Biochemist: The target is the HTH-type transcriptional regulator RutR from Hyphomicrobiales: MGVSKPHLYYYFDHKEDLYRALLERAMNTWAADIDALDLAGDLRTVLRDYIHRKIDFSRDHPSLSKIYATEIISGAPHIGSFIDSVSTPQLLAKVAMVEEWAAAGLVRPISPADLFFCIWAMTQAYADFSDQMALMKKKDRLDETDYVAAKATIVQLVFGGLGLPLD
The starting design is a 75-residue minibinder: RRRRDDDDDDDEDDEEREFIAKALLKFLRKQDNGEALSEKDKELLPYMKEMAKDNSDDPEFLFLVDIAVDYLLRN

Computed backbone of the complex, before any changes:
């Protein structure tokens, strides 16, 4: 009997759709976080708030950050279009903003794209590598005091590199 | 056709995995449309983790289900 070759079936593999939906949550949150740097306000306040929001995401949604990191390490097979059409234009707008800050003498000159790459790497490490950090601190997991320290440390490094006073 | 043939627990597991993924996608899209999950929907989410464990050995799938459930319960 039977049918030795299967008929063509419409199988809906929603695992990939679920994966993409979870990636979208991280990407959309981070897109909104970086857009908030366009709001009028004090330069130090907007940068501090941005760094804090990035750490808050790492604290509150570490598994979403890890899915994104895994996607990127694999060469971004599912999100290349989002990177090209959303993330890259957003970065270029922030590059222009940092160039204006430097031209106005508000910050020390720096490569603006690399500034954001460094901020992303430092803040996302508290999700993507939090297990290593917890092991080295002799903890089961990072706690609120660790995230408070991360925020303060990253702000200090970024402001120091930009020539901004902490206060 | 399903008949045949290679009918076994694997085919039933595939159908249950698809049901779980579809339900979670539906809940995520309800939130995208500004619609809050009902208390009944929230009560079902932990059950969906158990159902996934009962119907799959795929660690990636189980990880995605855990994340989606935790996200939906938090938001």
């Amino acid at each position: 009997m039977g049918v030795s070759k299967p008929h063509l079936y419409y199988y809906f593999d929603h695992k990939e759709d679920l994966y993409r939906a979870l990636l979208e949550r991280a990407m959309n949150t981070w897109a909104a976080d970086i857009d908030a740097l366009d709001l009028a306000g004090d330069l130090r306040t907007v940068l501090r708030d941005y760094i804090h929001r990035k750490i808050d995401f790492s604290r509150d949604h570490p598994s979403l950050s890890k899915i994104y990191a895994t996607e990127i390490i694999s060469g971004a097979p599912h999100i290349g279009s989002f990177i090209d059409s959303v993330s890259t234009p957003q970065l270029l707008a922030k590059v222009a903003m940092v160039e204006e800050w430097a031209a106005a003498g508000l910050v020390r000159p720096i490569s603006p794209a690399d500034l954001f790459f460094c901020i992303w790497a430092m803040t996302q490490a508290y999700a993507d590598f939090s297990d290593q950090m917890a092991l080295m601190k002799k903890k089961d997991r990072l706690d609120e005091t660790d995230y408070v320290a991360a925020k303060a440390t990253i702000v200090q490094l970024v402001f120091g590199g930009l020539g901004l006073p902490l206060d | 056709r399903r008949r045949r043939d290679d009918d076994d627990d694997d085919d039933e597991d595939d159908e249950e995995r698809e049901f779980i993924a579809k339900a979670l996608l539906k809940f995520l899209r309800k939130q995208d449309n500004g619609e809050a999950l009902s208390e009944k929907d929230k009560e079902l989410l932990p059950y969906m983790k158990e159902m996934a464990k009962d119907n799959s050995d795929d660690p990636e799938f189980l990880f995605l289900v855990d994340i989606a459930v935790d996200y939906l319960l938090r938001n």
Where do they meet?

Structural biologist: Binder helices 1 and 3 lie against a mostly helical site. The target offers a hydrophobic patch of L18, Y19, L22, L64 and I67, bordered by H14, K15, R25 and H61. Every structure and binding verdict here comes from computation rather than measurement.

Biochemist: What happens with L25→F and I67→L in the binder?

Structural biologist: That variant is expected to be a weaker binder. Binder F25 gives up the leucine's contacts with target H14 and L18, keeping D17 and reaching A21. Binder L67 keeps the isoleucine's partners, so I suspect the phenylalanine. The starting design remains the parent.

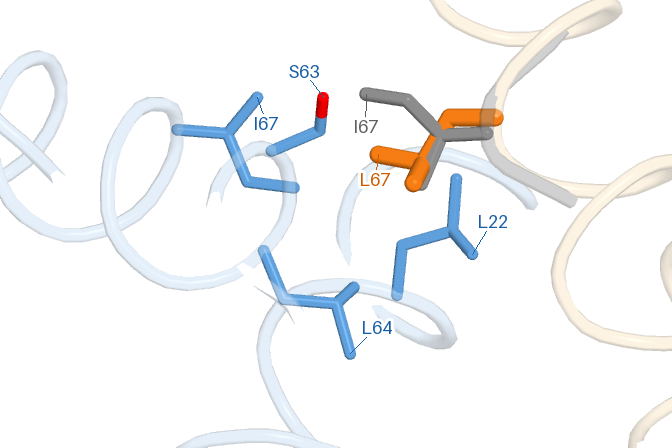
Binder I67→L near target L22, S63, L64 and I67, with the old side chain gray, the new one orange and target residues blue. Dashes in these pictures mark polar contacts in a single prediction; only those that persist from model to model count as bonds in the text.

Biochemist: And L64→S alone?

Structural biologist: We expect a weaker binder and keep the parent. The leucine rests against target L18, Y19 and L22, which the small, polar serine only grazes. Binder E60 also loses its salt bridge to target K15. New contacts from binder F63 and D70 apparently fail to compensate.

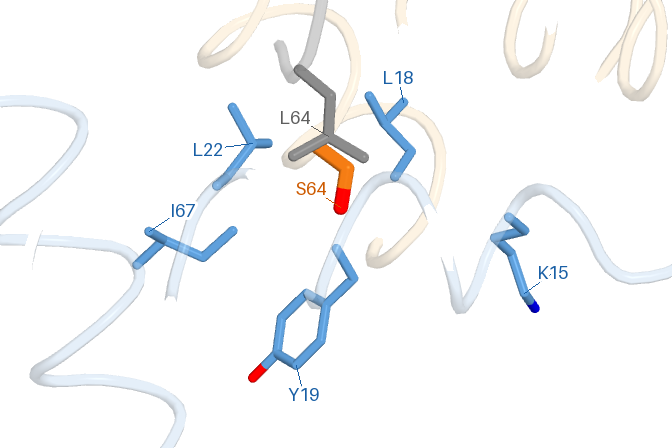
Binder L64→S with target K15, L18, Y19, L22 and I67.

Biochemist: What about D14→Y, in helix 1?

Structural biologist: This is expected to be a stronger binder, and it becomes the parent. The aspartate has no stable partner. The tyrosine packs against target Y9 and Y10 and hydrogen-bonds to the backbone from Y9 through F12. A long aromatic side chain with a hydroxyl tip seems to extend the interface.

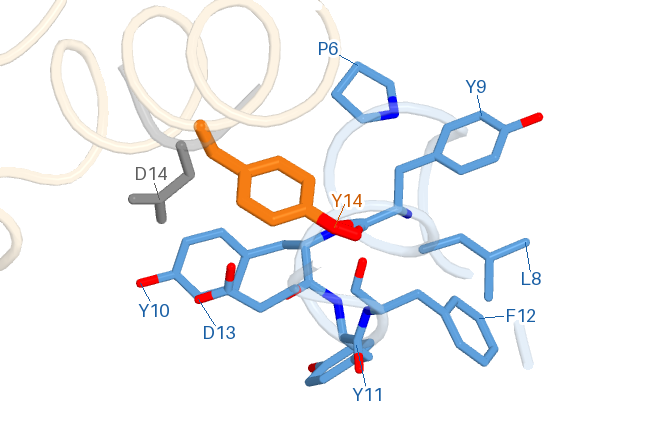
Binder D14→Y beside target P6 and the stretch from L8 to D13.

Biochemist: Suppose we combine Y14→V, L25→V and L28→Q.

Structural biologist: A much weaker binder is expected, with no reliable placement on the target, so the parent stays. The edits remove the tyrosine, shorten the leucine that meets target H14, D17 and L18, and put a polar group beside target R25. I can't apportion the blame.

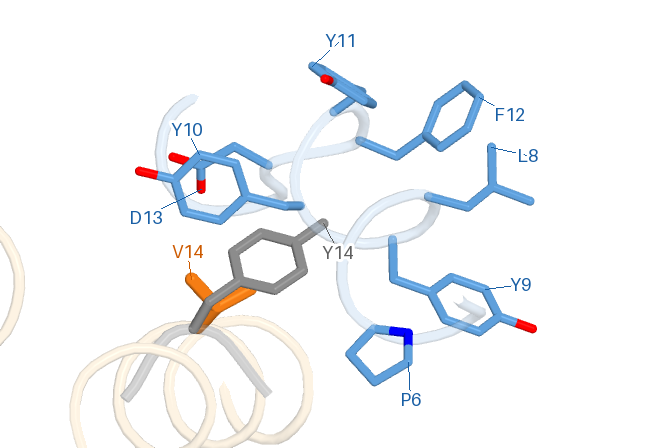
Binder Y14→V, laid onto the parent's pose, with target P6 and L8 through D13.

Biochemist: How do R4→Q, A68→V and R74→L fare?

Structural biologist: Together they are expected to give a weaker binder, and are dropped. Binder L74 still touches target H61 but cannot form the arginine's salt bridge to D60. Binder V68 keeps target L22, while binder L64 loses it, perhaps through crowding. Position 4 makes no lasting contact either way.

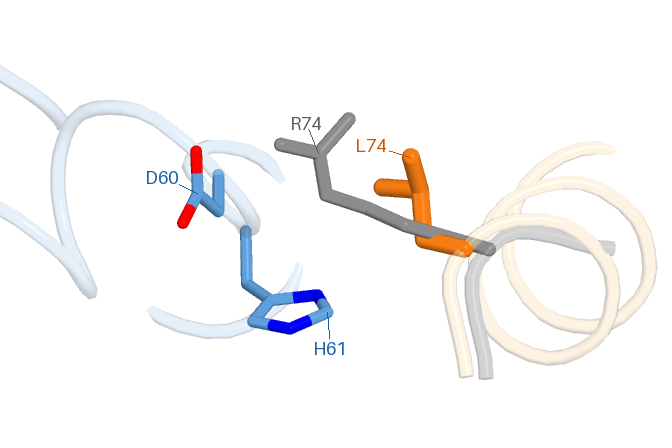
Binder R74→L with target D60 and H61.

Biochemist: And R4→H with E18→Q?

Structural biologist: Again the expectation is a weaker binder, leaving the parent in place. The glutamine removes a like-charge approach to target D13, but also loses packing there and a hydrogen bond to the target's H14 side chain. Those losses may outweigh the relief, although H4, which stays off the interface, isn't ruled out.

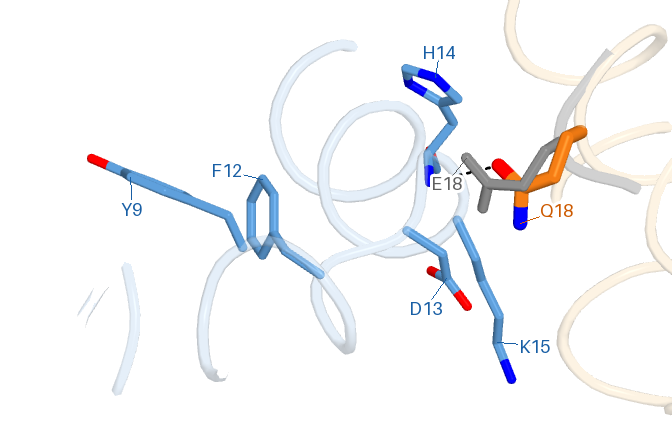
Binder E18→Q with target Y9, F12, D13, H14 and K15.

Biochemist: What comes of L25→H, F63→Y and Y71→K?

Structural biologist: The variant is expected to be a far weaker binder and is discarded. No trustworthy complex emerges, so I can only reason from the parent. Histidine brings polarity beside target L18, tyrosine adds a hydroxyl near target I67, and lysine puts positive charge near target R25. Any of these could hurt.

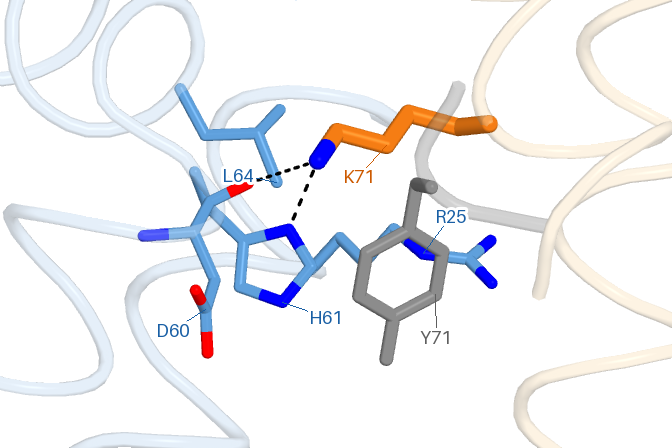
Binder Y71→K with target R25, D60, H61 and L64.

Biochemist: Now take R4→E, D58→E and N75→A.

Structural biologist: They are expected to make a weaker binder, so we keep the parent. Binder E58 preserves the salt bridge to target K15, position 4 stays free, and A75 loses only a glancing touch on target H61. Binder L64 slips off target L18 and L22, which may matter more, but the contacts don't show which edit causes that.

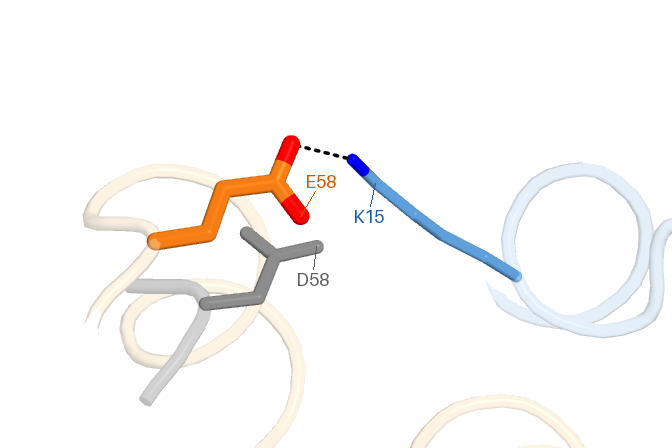
Binder D58→E with target K15.

Biochemist: What about Y14→L, F61→L and R74→Q?

Structural biologist: Here we expect a weaker binder, and nothing carries forward. The pose shifts, and binder L14 retains none of the tyrosine's packing or backbone hydrogen bonds. Binder Q74 only brushes target D60 and H61, while L61 still meets target K15. Loosening both ends of the interface is a plausible cause.

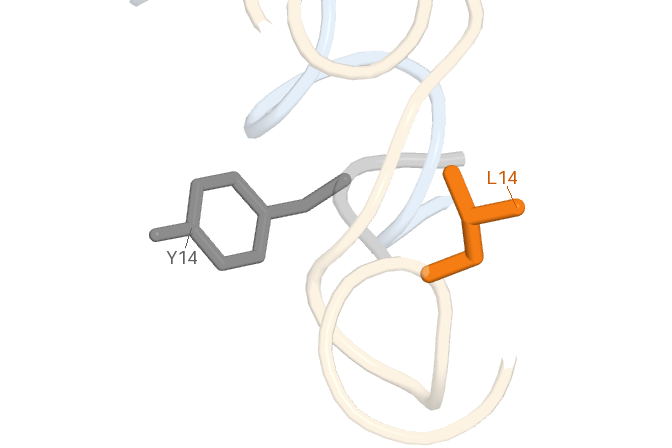
Binder Y14→L, with the old binder laid onto the new pose and no target residue close enough to draw.

Biochemist: And K22→H together with L64→Q?

Structural biologist: That pair is expected to be a much weaker binder, so the parent stands. Binder H22 meets target H14 as the lysine does. Binder Q64 keeps target Y19 and L22 but loses L18, and binder L25 and A68 lose hydrophobic contacts too. An amide probably suits this greasy patch poorly, though it isn't tested alone.

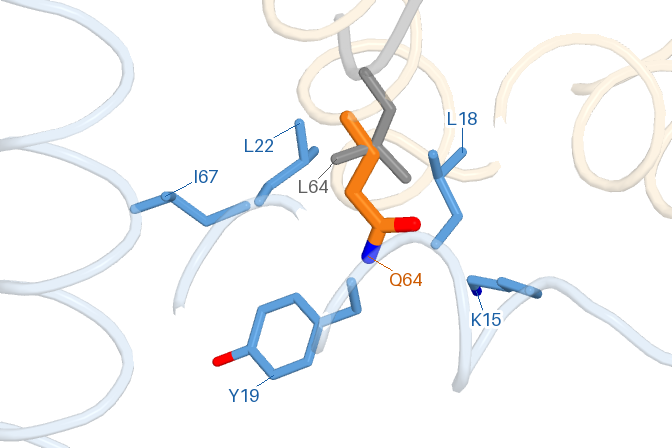
Binder L64→Q with target K15, L18, Y19, L22 and I67.

Biochemist: What do I67→V and Y71→E do in helix 3?

Structural biologist: They are expected to yield a stronger binder, our new parent. The smaller V67 keeps target L22, S63 and I67, giving up target L64. Binder E71 leaves target R25 and hydrogen-bonds to H61. Meanwhile binder Q31 gains a hydrogen bond to that arginine, and binder L28 shifts its packing to target L22. Better polar pairing may explain the gain, but the credit belongs to the pair.

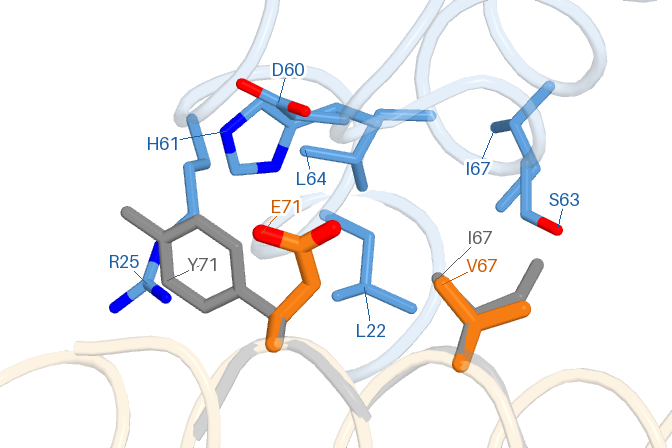
Binder I67→V and Y71→E with target L22, R25, D60, H61, S63, L64 and I67.

Biochemist: How about A21→D with E71→Y?

Structural biologist: A far weaker binder is expected, and both edits are dropped. Restoring the tyrosine undoes the hydrogen bonds from binder 71 to target H61 and from binder Q31 to target R25. Binder D21 still touches target H14, but now places a charge in a packing position. Earlier parents tolerate Y71, so the aspartate may well contribute.

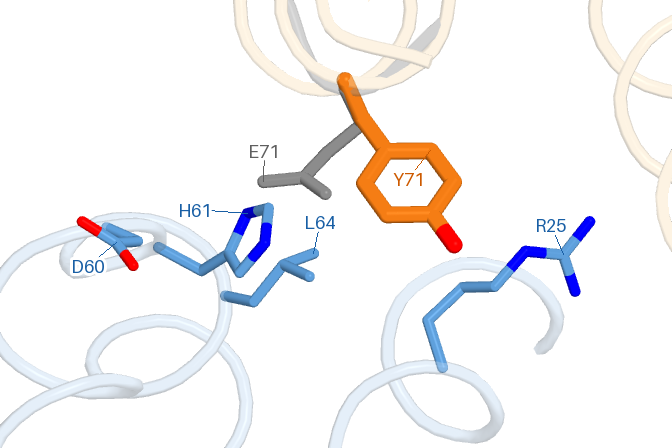
Binder E71→Y with target R25, D60, H61 and L64.

Biochemist: What if D10→R accompanies L64→S?

Structural biologist: Binding is expected to be about the same, and the parent is retained. Binder R10 finds no regular partner. The pose moves, S64 keeps only target L18, and the salt bridge from binder E60 to target K15 goes. Binder F63 gains target K66, and binder D70 hydrogen-bonds to target S63. Those gains also accompany serine alone, so the contacts don't explain the different outcome.

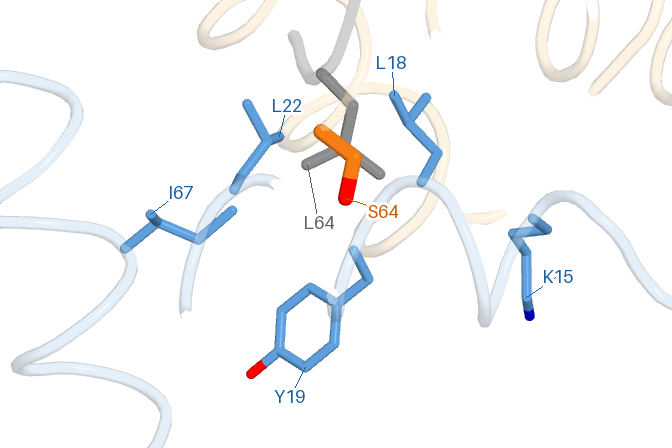
Binder L64→S with target K15, L18, Y19, L22 and I67.

Biochemist: And A21→V, A36→K and R74→F?

Structural biologist: This combination is expected to be a stronger binder and takes over as parent. The partners are unchanged: binder V21 meets target H14, F74 meets target D60 and H61, and K36 sits in a loop without lasting target contact. Valine and phenylalanine may cover the two histidines better, but no edit is isolated.

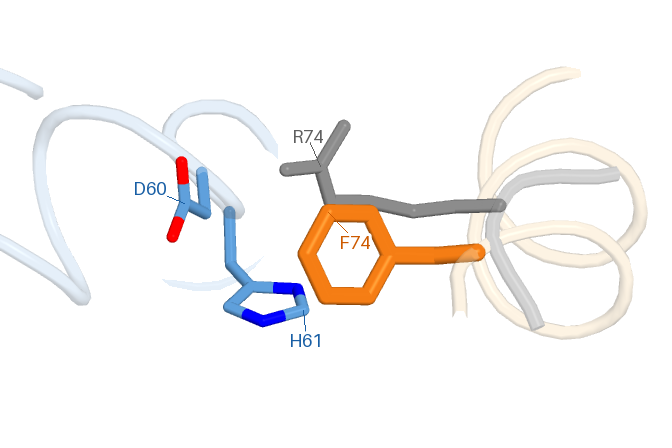
Binder R74→F with target D60 and H61.

Biochemist: What happens with D13→R and E18→Q?

Structural biologist: We expect no real change in binding, so the parent stays. Binder position 13 has no stable target contact with either charge. Binder Q18 keeps the packing against target H14 and adds a hydrogen bond, without evident benefit. Glutamine therefore seems tolerable in this setting.

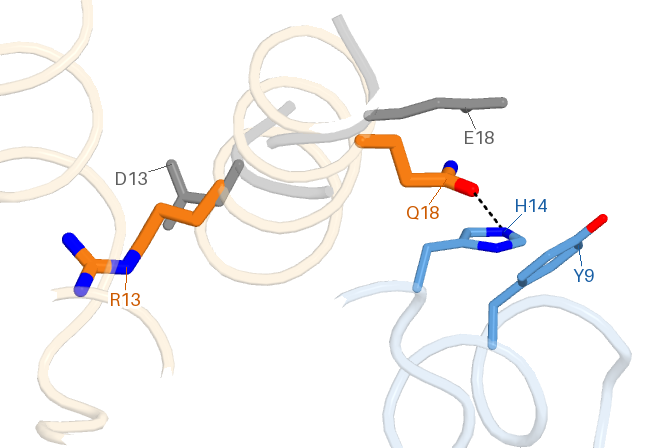
Binder E18→Q and D13→R with target Y9 and H14.

Biochemist: And L25→F by itself?

Structural biologist: It is expected to be a weaker binder and is not kept. As before, the ring keeps target D17 but trades L18 for A21. With the edit isolated, I infer that leucine's branched shape fits against target L18 better than a bulky, flat ring.

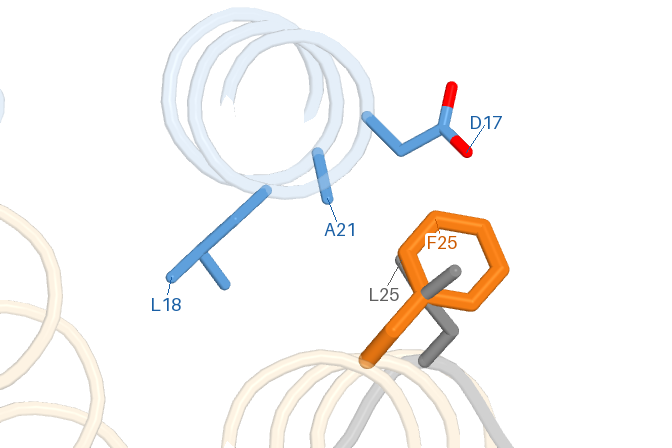
Binder L25→F with target D17, L18 and A21.

Biochemist: What about E18→Q with L64→S?

Structural biologist: The expected result is a weaker binder, so the parent holds. Binder Q18 still meets target H14. Binder S64 keeps target L18 but loses K15 and Y19, the pose shifts, and binder E60 again loses its salt bridge. The compensating contacts from binder F63 and D70 return, yet serine looks the likelier liability.

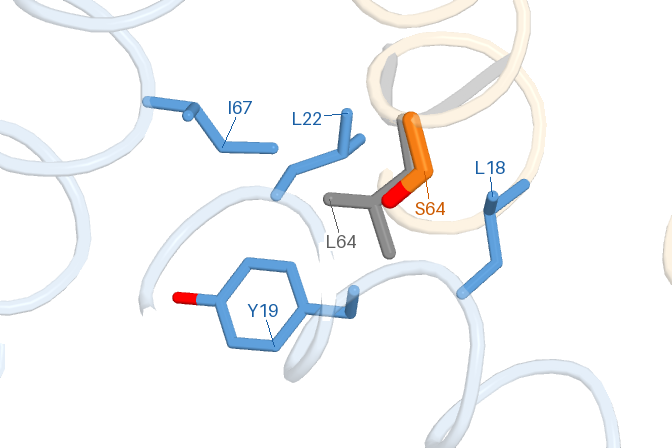
Binder L64→S, with the old binder laid onto the new pose, beside target L18, Y19, L22 and I67.

Biochemist: Which design comes out best overall?

Structural biologist: The one carrying D14→Y, A21→V, A36→K, I67→V, Y71→E and R74→F: RRRRDDDDDDDEDYEEREFIVKALLKFLRKQDNGEKLSEKDKELLPYMKEMAKDNSDDPEFLFLVDVAVDELLFN
It is expected to be a much stronger binder than the starting design, and its interface is predicted with confidence.

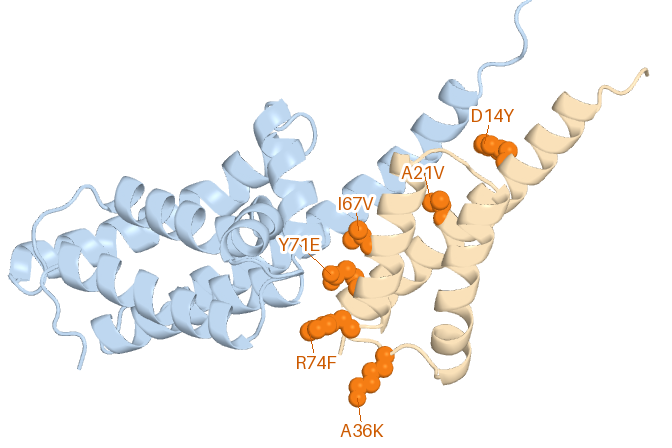
The final complex, with the target pale blue, the binder pale orange and side chains that differ from the start as orange spheres.

Biochemist: So what does this target want from a binder?

Structural biologist: The predictions favor an aliphatic center, with binder leucines at 24, 25, 28 and 64 and valine at 67 covering target L18, Y19, L22 and I67. At one end they favor tyrosine at binder 14, the only edit to help on its own, which finally packs against target Y10 and H14. Binder E18 and V21 also lean on that histidine. At the other end, binder E71 and F74 engage target H61, although each arrives with other edits.

Around the edge, the favored designs pair binder D58 and E60 with target K15, and binder Q31 and D32 with target R25.

The predictions argue against phenylalanine at binder 25 and against polar residues at 64, where serine at best breaks even. On weaker evidence from combined edits, avoid replacing the binder's Y14 with an aliphatic residue, or placing aspartate at 21, histidine at 25 or lysine at 71.